Nanobody recognition of a Pseudomonas DUF4279 domain-containing protein

The target, a DUF4279 domain-containing protein from Pseudomonas, had this sequence: MNPYSFTVSLRLSGARFNPDSASTQLGMVPKWKHVSGEKRIAPSGRELSGFYETNACSYLLCQKRVGSLSEFISEQVSMLEEKSVSFRQLAESGGKAEFFVGLYVSGNSGEVIRYNLLERLGALGIDLSLDIYG

The starting binder, a nanobody of 121 residues, had this sequence: QVQLVESGGGLVQPGGSLRLSCAASGITLDDSDVGWYRQAPGKQRELVARSFWFGGTDYADSVKGRFTISRDNDKSTVYLQMNSLKPEDTAVYYCNIRDFGFGAPRSTNSWGQGTQVTVSS

Co-folded model of the target and the binder:
């Protein structure tokens, strides 16, 4: 199989989700966050119509890493299993938690995501979202 | 709701430069792919440049080395620096943002209204 590179973010959203609390519990600084009801402001300072409709944040976990995506995800899952954040509880309340993955492939590339890893992701309540470029 | 406003187009002589801007609202560019497309009269819209959320870029062969896409995610703004302009670059230039939302369709494309670039003596 040809090598590939990947970028991964952990993304969280939910109507009752608190991005600041989650960031503290994870010990991470978000790449971005927004809170429902915040006004949208153009770069010029002009107020635009509408507000953000939900609370959300994203944490950059790696950028353009070459290697095994499944091994990297397994490492992240191990770290998250030690945290007090309940991603399953977030998902059950209508929110979302996902590893947002950008895969940069050339030619034939592939990997096995073992069922034990899938089971651990399911237990945490975290989806894999794959955006594949080739 | 995403809104895109392009600016910076105009009339310029061959060899000149222009800088296009696209102000985006209602969207976090950090997790978005952004791009510039152009359409000349009688032709189909074509890719000029793309900047991917993970940091990669892609350019049409006809503009490689002359045009540079960039973005300022903190200001929700996308740029296209156009140098060494040729009459063949005459077109309406469109900003495109591909947003990867949760729970919504896998991605949603938003387009600006376009800004005219005219290169002539």
């Amino acid at each position: 199989m040809n090598p590939y590179s990947f970028t991964v973010s952990l993304r969280l959203s939910g109507a009752r989700f608190n991005p600041d609390s989650a960031s503290t519990q994870l010990g991470m600084v978000p790449k971005w966050k927004h809170v429902s009801g915040e006004k949208r402001i153009a770069p010029s300072g002009r107020e635009l119509s509408g507000f953000y409709e939900t609370n959300a944040c994203s944490y950059l976990l790696c950028q353009k890493r070459v290697g095994s995506l499944s091994e990297f995800i397994s490492e992240q899952v191990s770290m998250l299993e030690e945290k007090s954040v309940s991603f399953r509880q977030l998902a059950e309340s209508g929110g979302k938690a996902e590893f947002f993955v950008g895969l940069y492939v050339s030619g034939n590339s592939g990997e096995v995501i073992r069922y034990n890893l899938l089971e651990r992701l399911g237990a945490l309540g975290i989806d894999l979202s794959l955006d594949i470029y080739g | 709701q995403v809104q895109l406003v392009e600016s910076g187009g105009g009339l310029v002589q061959p060899g000149g430069s222009l800088r296009l801007s696209c102000a985006a609202s209602g969207i976090t560019l950090d997790d978005s792919d952004v791009g510039w497309y152009r359409q000349a009269p009688g032709k189909q819209r074509e890719l000029v440049a793309r900047s991917f959320w993970f940091g990669g870029t892609d350019y049409a062969d006809s503009v490689k080395g002359r045009f540079t896409i960039s973005r300022d995610n903190d200001k929700s703004t996308v740029y296209l620096q156009m140098n060494s302009l040729k009459p063949e670059d005459t077109a309406v230039y469109y900003c495109n943002i591909r947003d990867f939302g949760f729970g919504a369709p896998r991605s949603t494309n938003s387009w600006g209204q376009g800004t005219q670039v005219t290169v002539s003596s």

The site lay mostly on the target's strands, where aromatic residues (Trp32, Phe100, Tyr104, Tyr133) mixed with charged ones (Arg11, Lys31, Glu98, Asp131), and extended to loop residues such as Pro43 and Lys64. All complexes described here were modeled, and every binding outcome is a prediction rather than a measurement.

Residues are numbered sequentially along each chain, without an antibody numbering scheme. Mutations were always in the binder, and each mutant was compared with the parent sequence, the best design up to that point. The first parent sequence was the starting nanobody, which could not be placed reliably on the target.

1. With isoleucine in place of Phe52 in CDR2, computed binding went down. Neither the mutant nor the parent sequence had a dependable position on the target, so no contact could explain the cost of removing the ring.

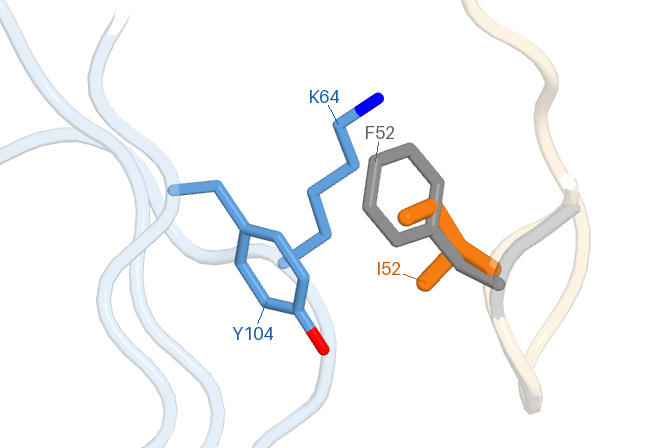
Isoleucine (new, orange) in place of Phe52 (old, gray) near target Lys64 and Tyr104 (blue), with the old binder laid onto the new pose. Dashes in these pictures mark polar contacts in a single prediction; the text goes by what most predictions agree on, which may be fewer bonds.

2. A mutant with valine in place of Phe52, isoleucine in place of Phe54 and tyrosine in place of Arg98 was predicted to bind more weakly. CDR2 gave up two aromatic rings and CDR3 a positive charge, but the complex remained too uncertain to show which mattered.

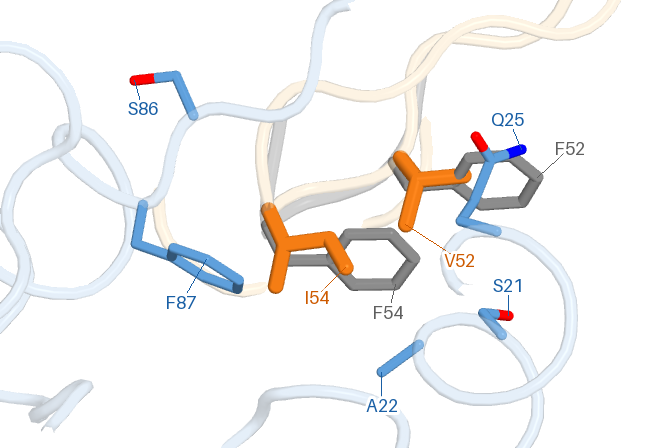
Ile54 and Val52 near target Gln25, Ser86 and Phe87, with the old binder laid onto the new pose.

3. Proline in place of Thr28 in CDR1 was computed to be unfavorable. Proline restricts the backbone and removes its amide hydrogen, though without a settled binding mode the cause stayed unknown.

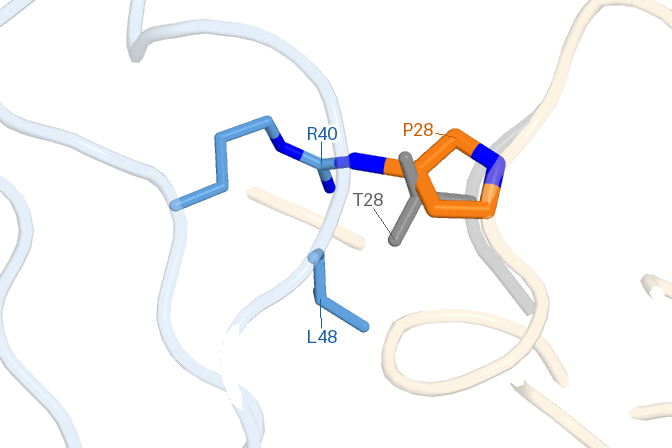
Pro28 near target Arg40 and Leu48, with the old binder laid onto the new pose.

4. Asparagine in place of Thr28, glutamate in place of Asp31 and leucine in place of Phe102 together lowered computed binding. These changes to CDR1 and CDR3 again left the nanobody without a credible placement, and their effects could not be separated.

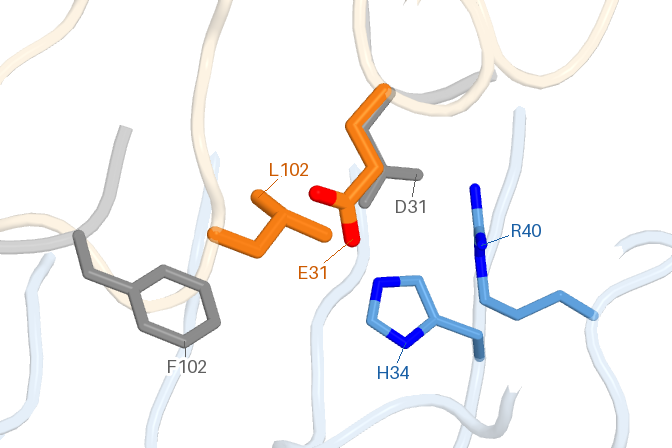
Leu102 and Glu31 near target His34 and Arg40, with the old binder laid onto the new pose.

5. With isoleucine in place of Phe102, the nanobody was predicted to bind more tightly. A well-defined complex emerged, in which this CDR3 residue rested against the target's Arg11, Ser13 and Glu98. The compact, branched side chain may have fitted along the nonpolar stems of the arginine and glutamate better than a broad ring. This mutant became the parent sequence.

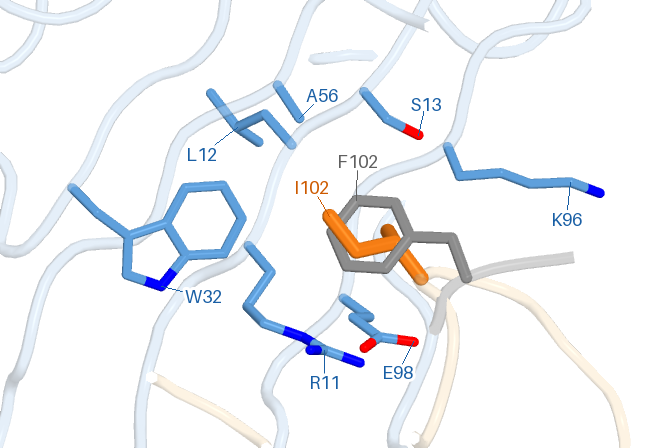
Isoleucine in place of Phe102, among target residues including Arg11, Ser13 and Glu98.

6. Computed binding fell sharply with methionine in place of Asp30 in CDR1. The aspartate had lain against the target's Trp32, and the mutant lost its defined position altogether. That contact alone did not explain so large an effect, since methionine generally sits well beside an aromatic ring.

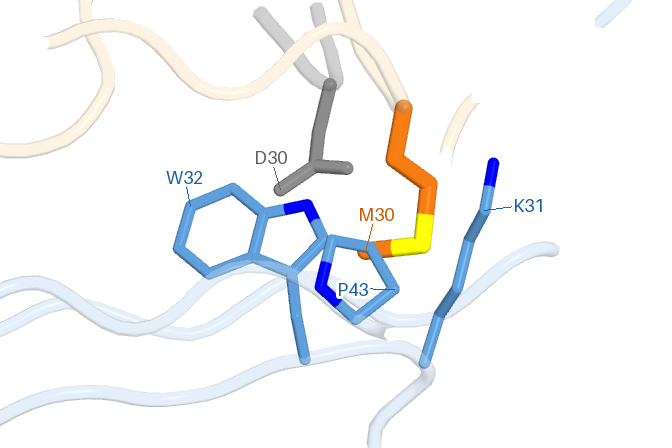
Methionine in place of Asp30, with target Lys31, Trp32 and Pro43.

7. Valine in place of Thr28, methionine in place of Asp30 and glutamate in place of Asp58 were computed to be strongly unfavorable as a set. Thr28 had only grazed the target's His34, Arg40 and Tyr52, while Asp58 in CDR2 had no lasting contact. The complex became uncertain, as it had with Met30 alone, so little could be learned about the other two mutations.

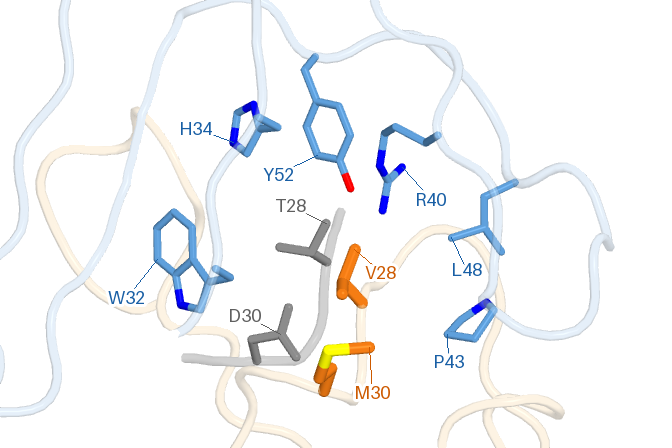
Val28 and Met30, with target Trp32, His34, Arg40 and Tyr52.

8. The mutant with serine in place of Thr28, tryptophan in place of Asp31 and histidine in place of Ile102 was predicted to bind far more weakly. No reliable complex remained. Asp31 had formed salt bridges with the target's Arg11 and Lys31 and a hydrogen bond with its Trp32. A bulky neutral ring could not supply that charge pairing, a plausible cause, although the loss of Ile102 may also have contributed.

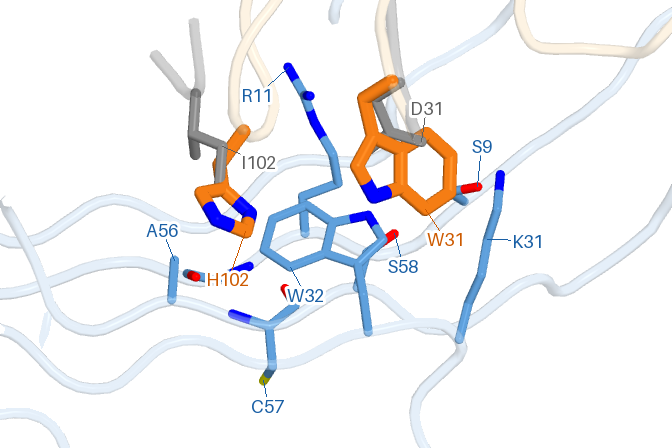
His102 and Trp31 near target Arg11, Lys31 and Trp32, with the mutant laid onto the earlier pose.

9. Phenylalanine in place of Leu29 sent computed binding steeply down. The leucine had made no sustained contact with the target, yet the mutant could not be placed reliably. The effect was perhaps indirect, with the larger ring disturbing the shape of CDR1 and the presentation of Asp31.

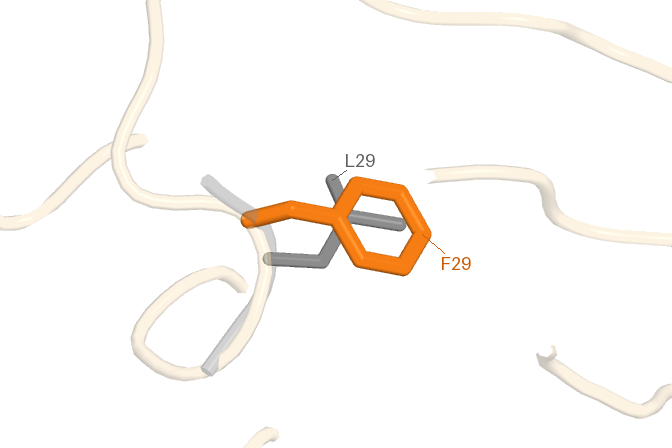
Phenylalanine in place of Leu29, with the mutant laid onto the earlier pose and no target residue close enough to draw.

10. Glycine in place of Asp31, tryptophan in place of Phe54 and valine in place of Ile102 gave a mutant predicted to bind much more weakly. Its orientation was unresolved. Glycine removed the carboxylate that paired with the target's Arg11 and Lys31, valine shortened a packing side chain, and tryptophan enlarged the ring that had met the target's Thr7 and Tyr133. Any of these could have been responsible.

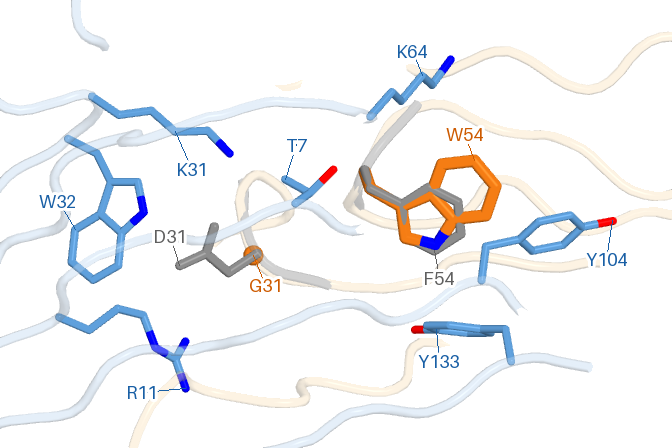
Trp54 and Gly31 near target Thr7, Arg11, Lys31 and Tyr133, with the mutant laid onto the earlier pose.

11. The combination of serine in place of Gly55, leucine in place of Arg98 and tyrosine in place of Phe100 was computed to be highly unfavorable. The defined complex disappeared. Arg98 had made a salt bridge to the target's Asp131 and a hydrogen bond to its Tyr133, neither possible for leucine. That loss seemed a likely cause, but the binder's Phe100 had also leaned on the target's Phe100 and Asp131, and Gly55 had brushed its Lys64.

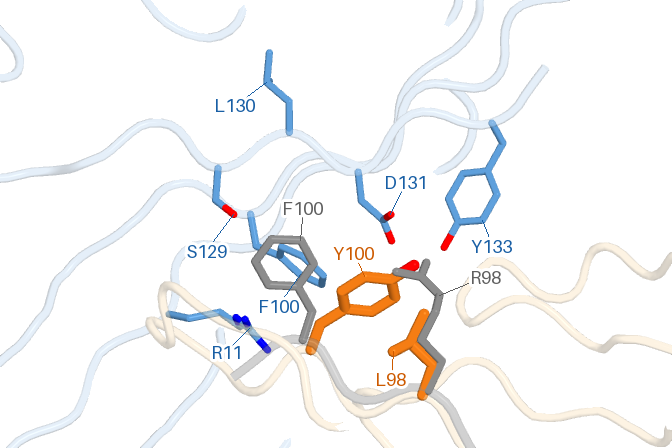
Tyr100 and Leu98 near target Arg11, Phe100, Asp131 and Tyr133, with the mutant laid onto the earlier pose.

12. With methionine in place of Asp30, asparagine in place of Asp33 and proline in place of Gly101, computed binding went up. Asp33 in CDR1 had sat close to the like-charged Asp131 of the target, and asparagine plausibly relieved that repulsion while keeping the hydrogen bond to target Tyr133. Met30 lay against the target's Lys31 and Trp32 and made a backbone hydrogen bond to the lysine. Pro101, like the glycine, only skimmed target Arg11. Elsewhere, the binder's Phe54 reached target Gly102 and its framework Asp74 reached target Pro43, while Arg98 lost its hydrogen bond to Tyr133. Met30 had been costly alone, so its effect evidently depended on the accompanying mutations. All three were carried into the new parent sequence.

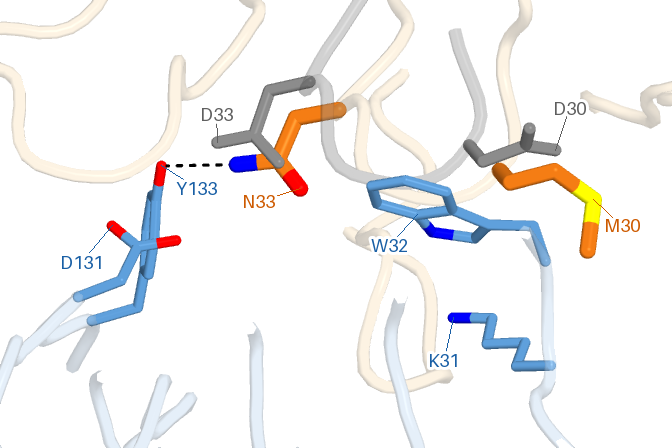
Met30 and Asn33, with target Lys31, Trp32, Asp131 and Tyr133.

13. Leucine in place of Thr28, leucine in place of Arg50 and proline in place of Phe100 caused a large drop in computed binding. The mutant had no trustworthy placement. Thr28 and Arg50 had touched the target only lightly, whereas the binder's Phe100 had made a backbone hydrogen bond to target Arg11. Proline removed both the ring and the amide hydrogen, making it the leading suspect.

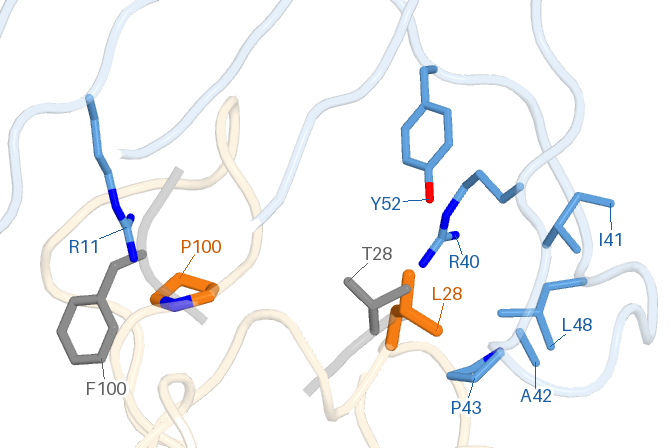
Leu28 and Pro100, with target Arg11, Ile41 and Tyr52.

14. Leucine in place of Ile27 left computed binding essentially unchanged. Both isomers made only glancing contact with the target's Leu48, consistent with a peripheral CDR1 position. The parent sequence was retained.

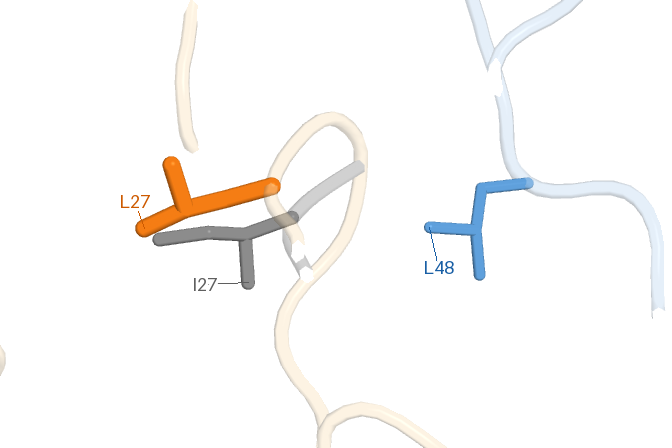
Leucine in place of Ile27, beside target Leu48.

15. A mutant carrying aspartate in place of Thr28, arginine in place of Trp53 and leucine in place of Ile102 was predicted to bind far more weakly. This was despite a new salt bridge from Asp28 to target Arg40 and a wider reach for Leu102, extending to target Leu12 and Lys96. Trp53 in CDR2 had covered the target's Thr7, Phe100, Val101 and Gly102 and hydrogen-bonded to its Asp131, whereas arginine kept only the Phe100 contact. The binder's Met30 and Asp31 also lost hold of target Lys31. These losses probably outweighed the gains.

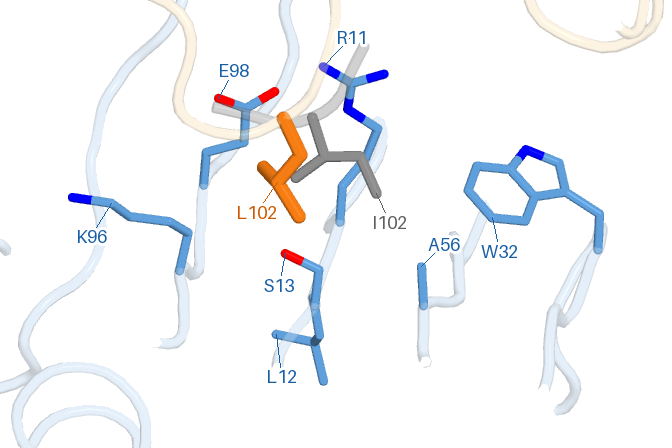
Leucine in place of Ile102, among target Arg11, Leu12, Ser13, Lys96 and Glu98.

16. Isoleucine in place of Thr28, alanine in place of Ile102 and arginine in place of Gly103 were together computed to be very unfavorable. The binding mode became indeterminate. Alanine offered little of the surface that Ile102 had presented, and arginine may have crowded the spot where the backbone of Gly103 had hydrogen-bonded to the target's Glu98.

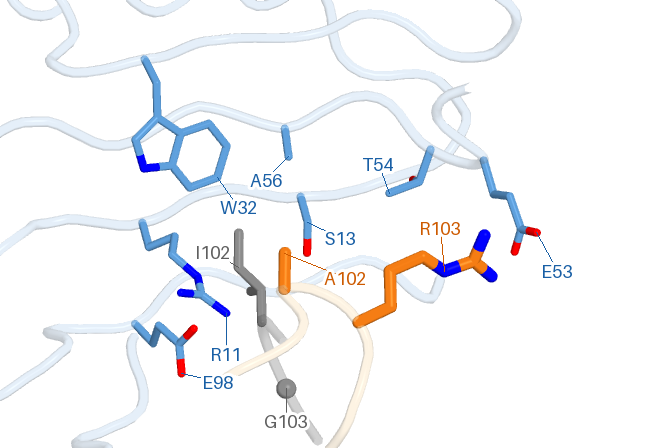
Ala102 and Arg103, with target Arg11, Ser13 and Glu98.

17. Computed binding declined with tryptophan in place of Phe54, glutamate in place of Gly56 and lysine in place of Gly103. Trp54 traded contact with the target's Tyr104 for contact with its Asp131, and Glu56 settled against Tyr104. Lys103 formed no lasting salt bridge to target Glu98. Instead, the glycine's backbone hydrogen bond to that residue vanished, as did the contact from Ile102, suggesting that close approach mattered more here than complementary charge.

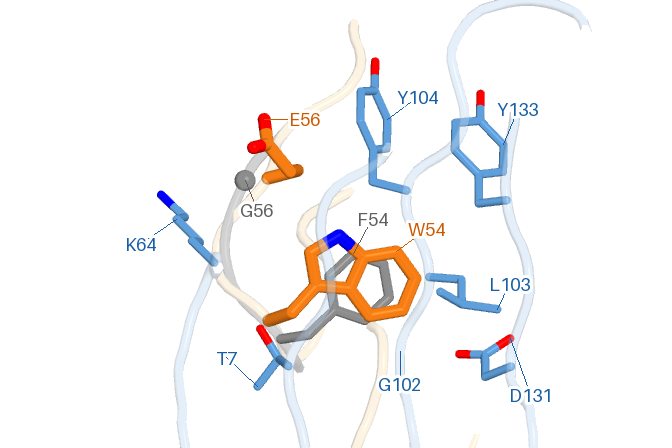
Trp54 and Glu56, with target Thr7, Tyr104, Asp131 and Tyr133.

18. With valine in place of Thr28, serine in place of Asn33 and glutamate in place of Asp58, the nanobody was predicted to bind much more tightly. Val28 nestled against the target's Trp32, where threonine had merely skirted its Ile41 and Tyr52. Ser33 kept the hydrogen bond to target Tyr133 and added close packing, while Glu58 just reached target Tyr104. The binder's Phe52 also met Tyr104, Asp74 hydrogen-bonded to target Ser44, and Arg98 regained its bond to Tyr133. Val28 and Glu58 had both appeared in the much poorer seventh mutant, so the benefit probably depended on Ser33 or Pro101, though no mutation was isolated. All three were kept.

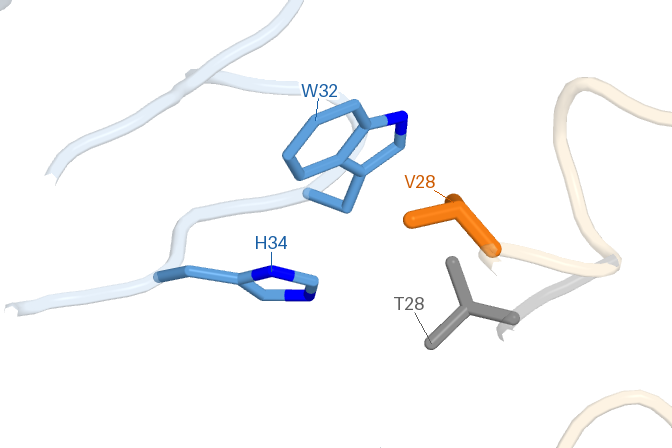
Val28 near target Trp32 and His34, with the old binder laid onto the new pose.

This last mutant was the best design overall, with a well-defined modeled interface and far stronger predicted binding than the start. It carried Val28, Met30, Ser33, Glu58, Pro101 and Ile102 in this sequence: QVQLVESGGGLVQPGGSLRLSCAASGIVLMDSSVGWYRQAPGKQRELVARSFWFGGTEYADSVKGRFTISRDNDKSTVYLQMNSLKPEDTAVYYCNIRDFPIGAPRSTNSWGQGTQVTVSS

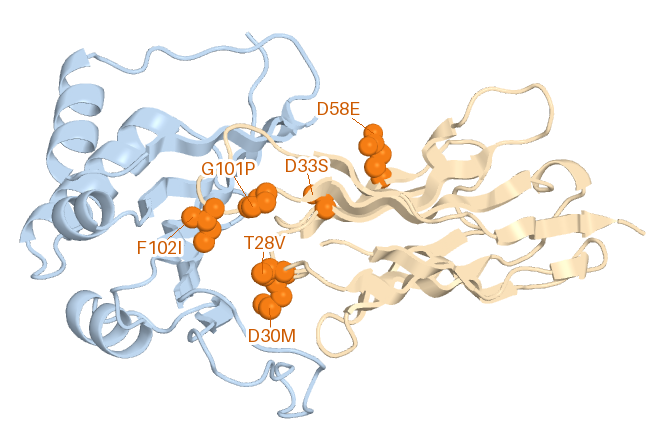
The whole final complex, with the target pale blue, the binder pale orange and the side chains that differ from the start as orange spheres.

For this target, the predictions favored aromatic packing framed by matched charges. The binder's Phe52, Trp53 and Phe54 covered the strand surface from target Thr7 and Phe100 to Tyr104 and Tyr133. An acid at binder position 31 paired with target Arg11 and Lys31, and an arginine at 98 paired with target Asp131. Beside that aspartate, a small neutral hydrogen-bonding residue appeared to suit binder position 33. In CDR3, the favored arrangement was phenylalanine at 100, isoleucine at 102 and glycine at 103, with backbone hydrogen bonds to target Arg11 and Glu98. Nonpolar Val28 and Met30 suited target Trp32, but only in the company of other mutations.

The predictions argued against enlarging the binder's Leu29, removing its CDR2 rings or the charges at 31 and 98, and putting proline at 100 or a long side chain at 103. Apart from Leu29 and Phe52, these warnings rested on combined mutations and were less certain. Of the improvements, only isoleucine at 102 was shown by a single mutation.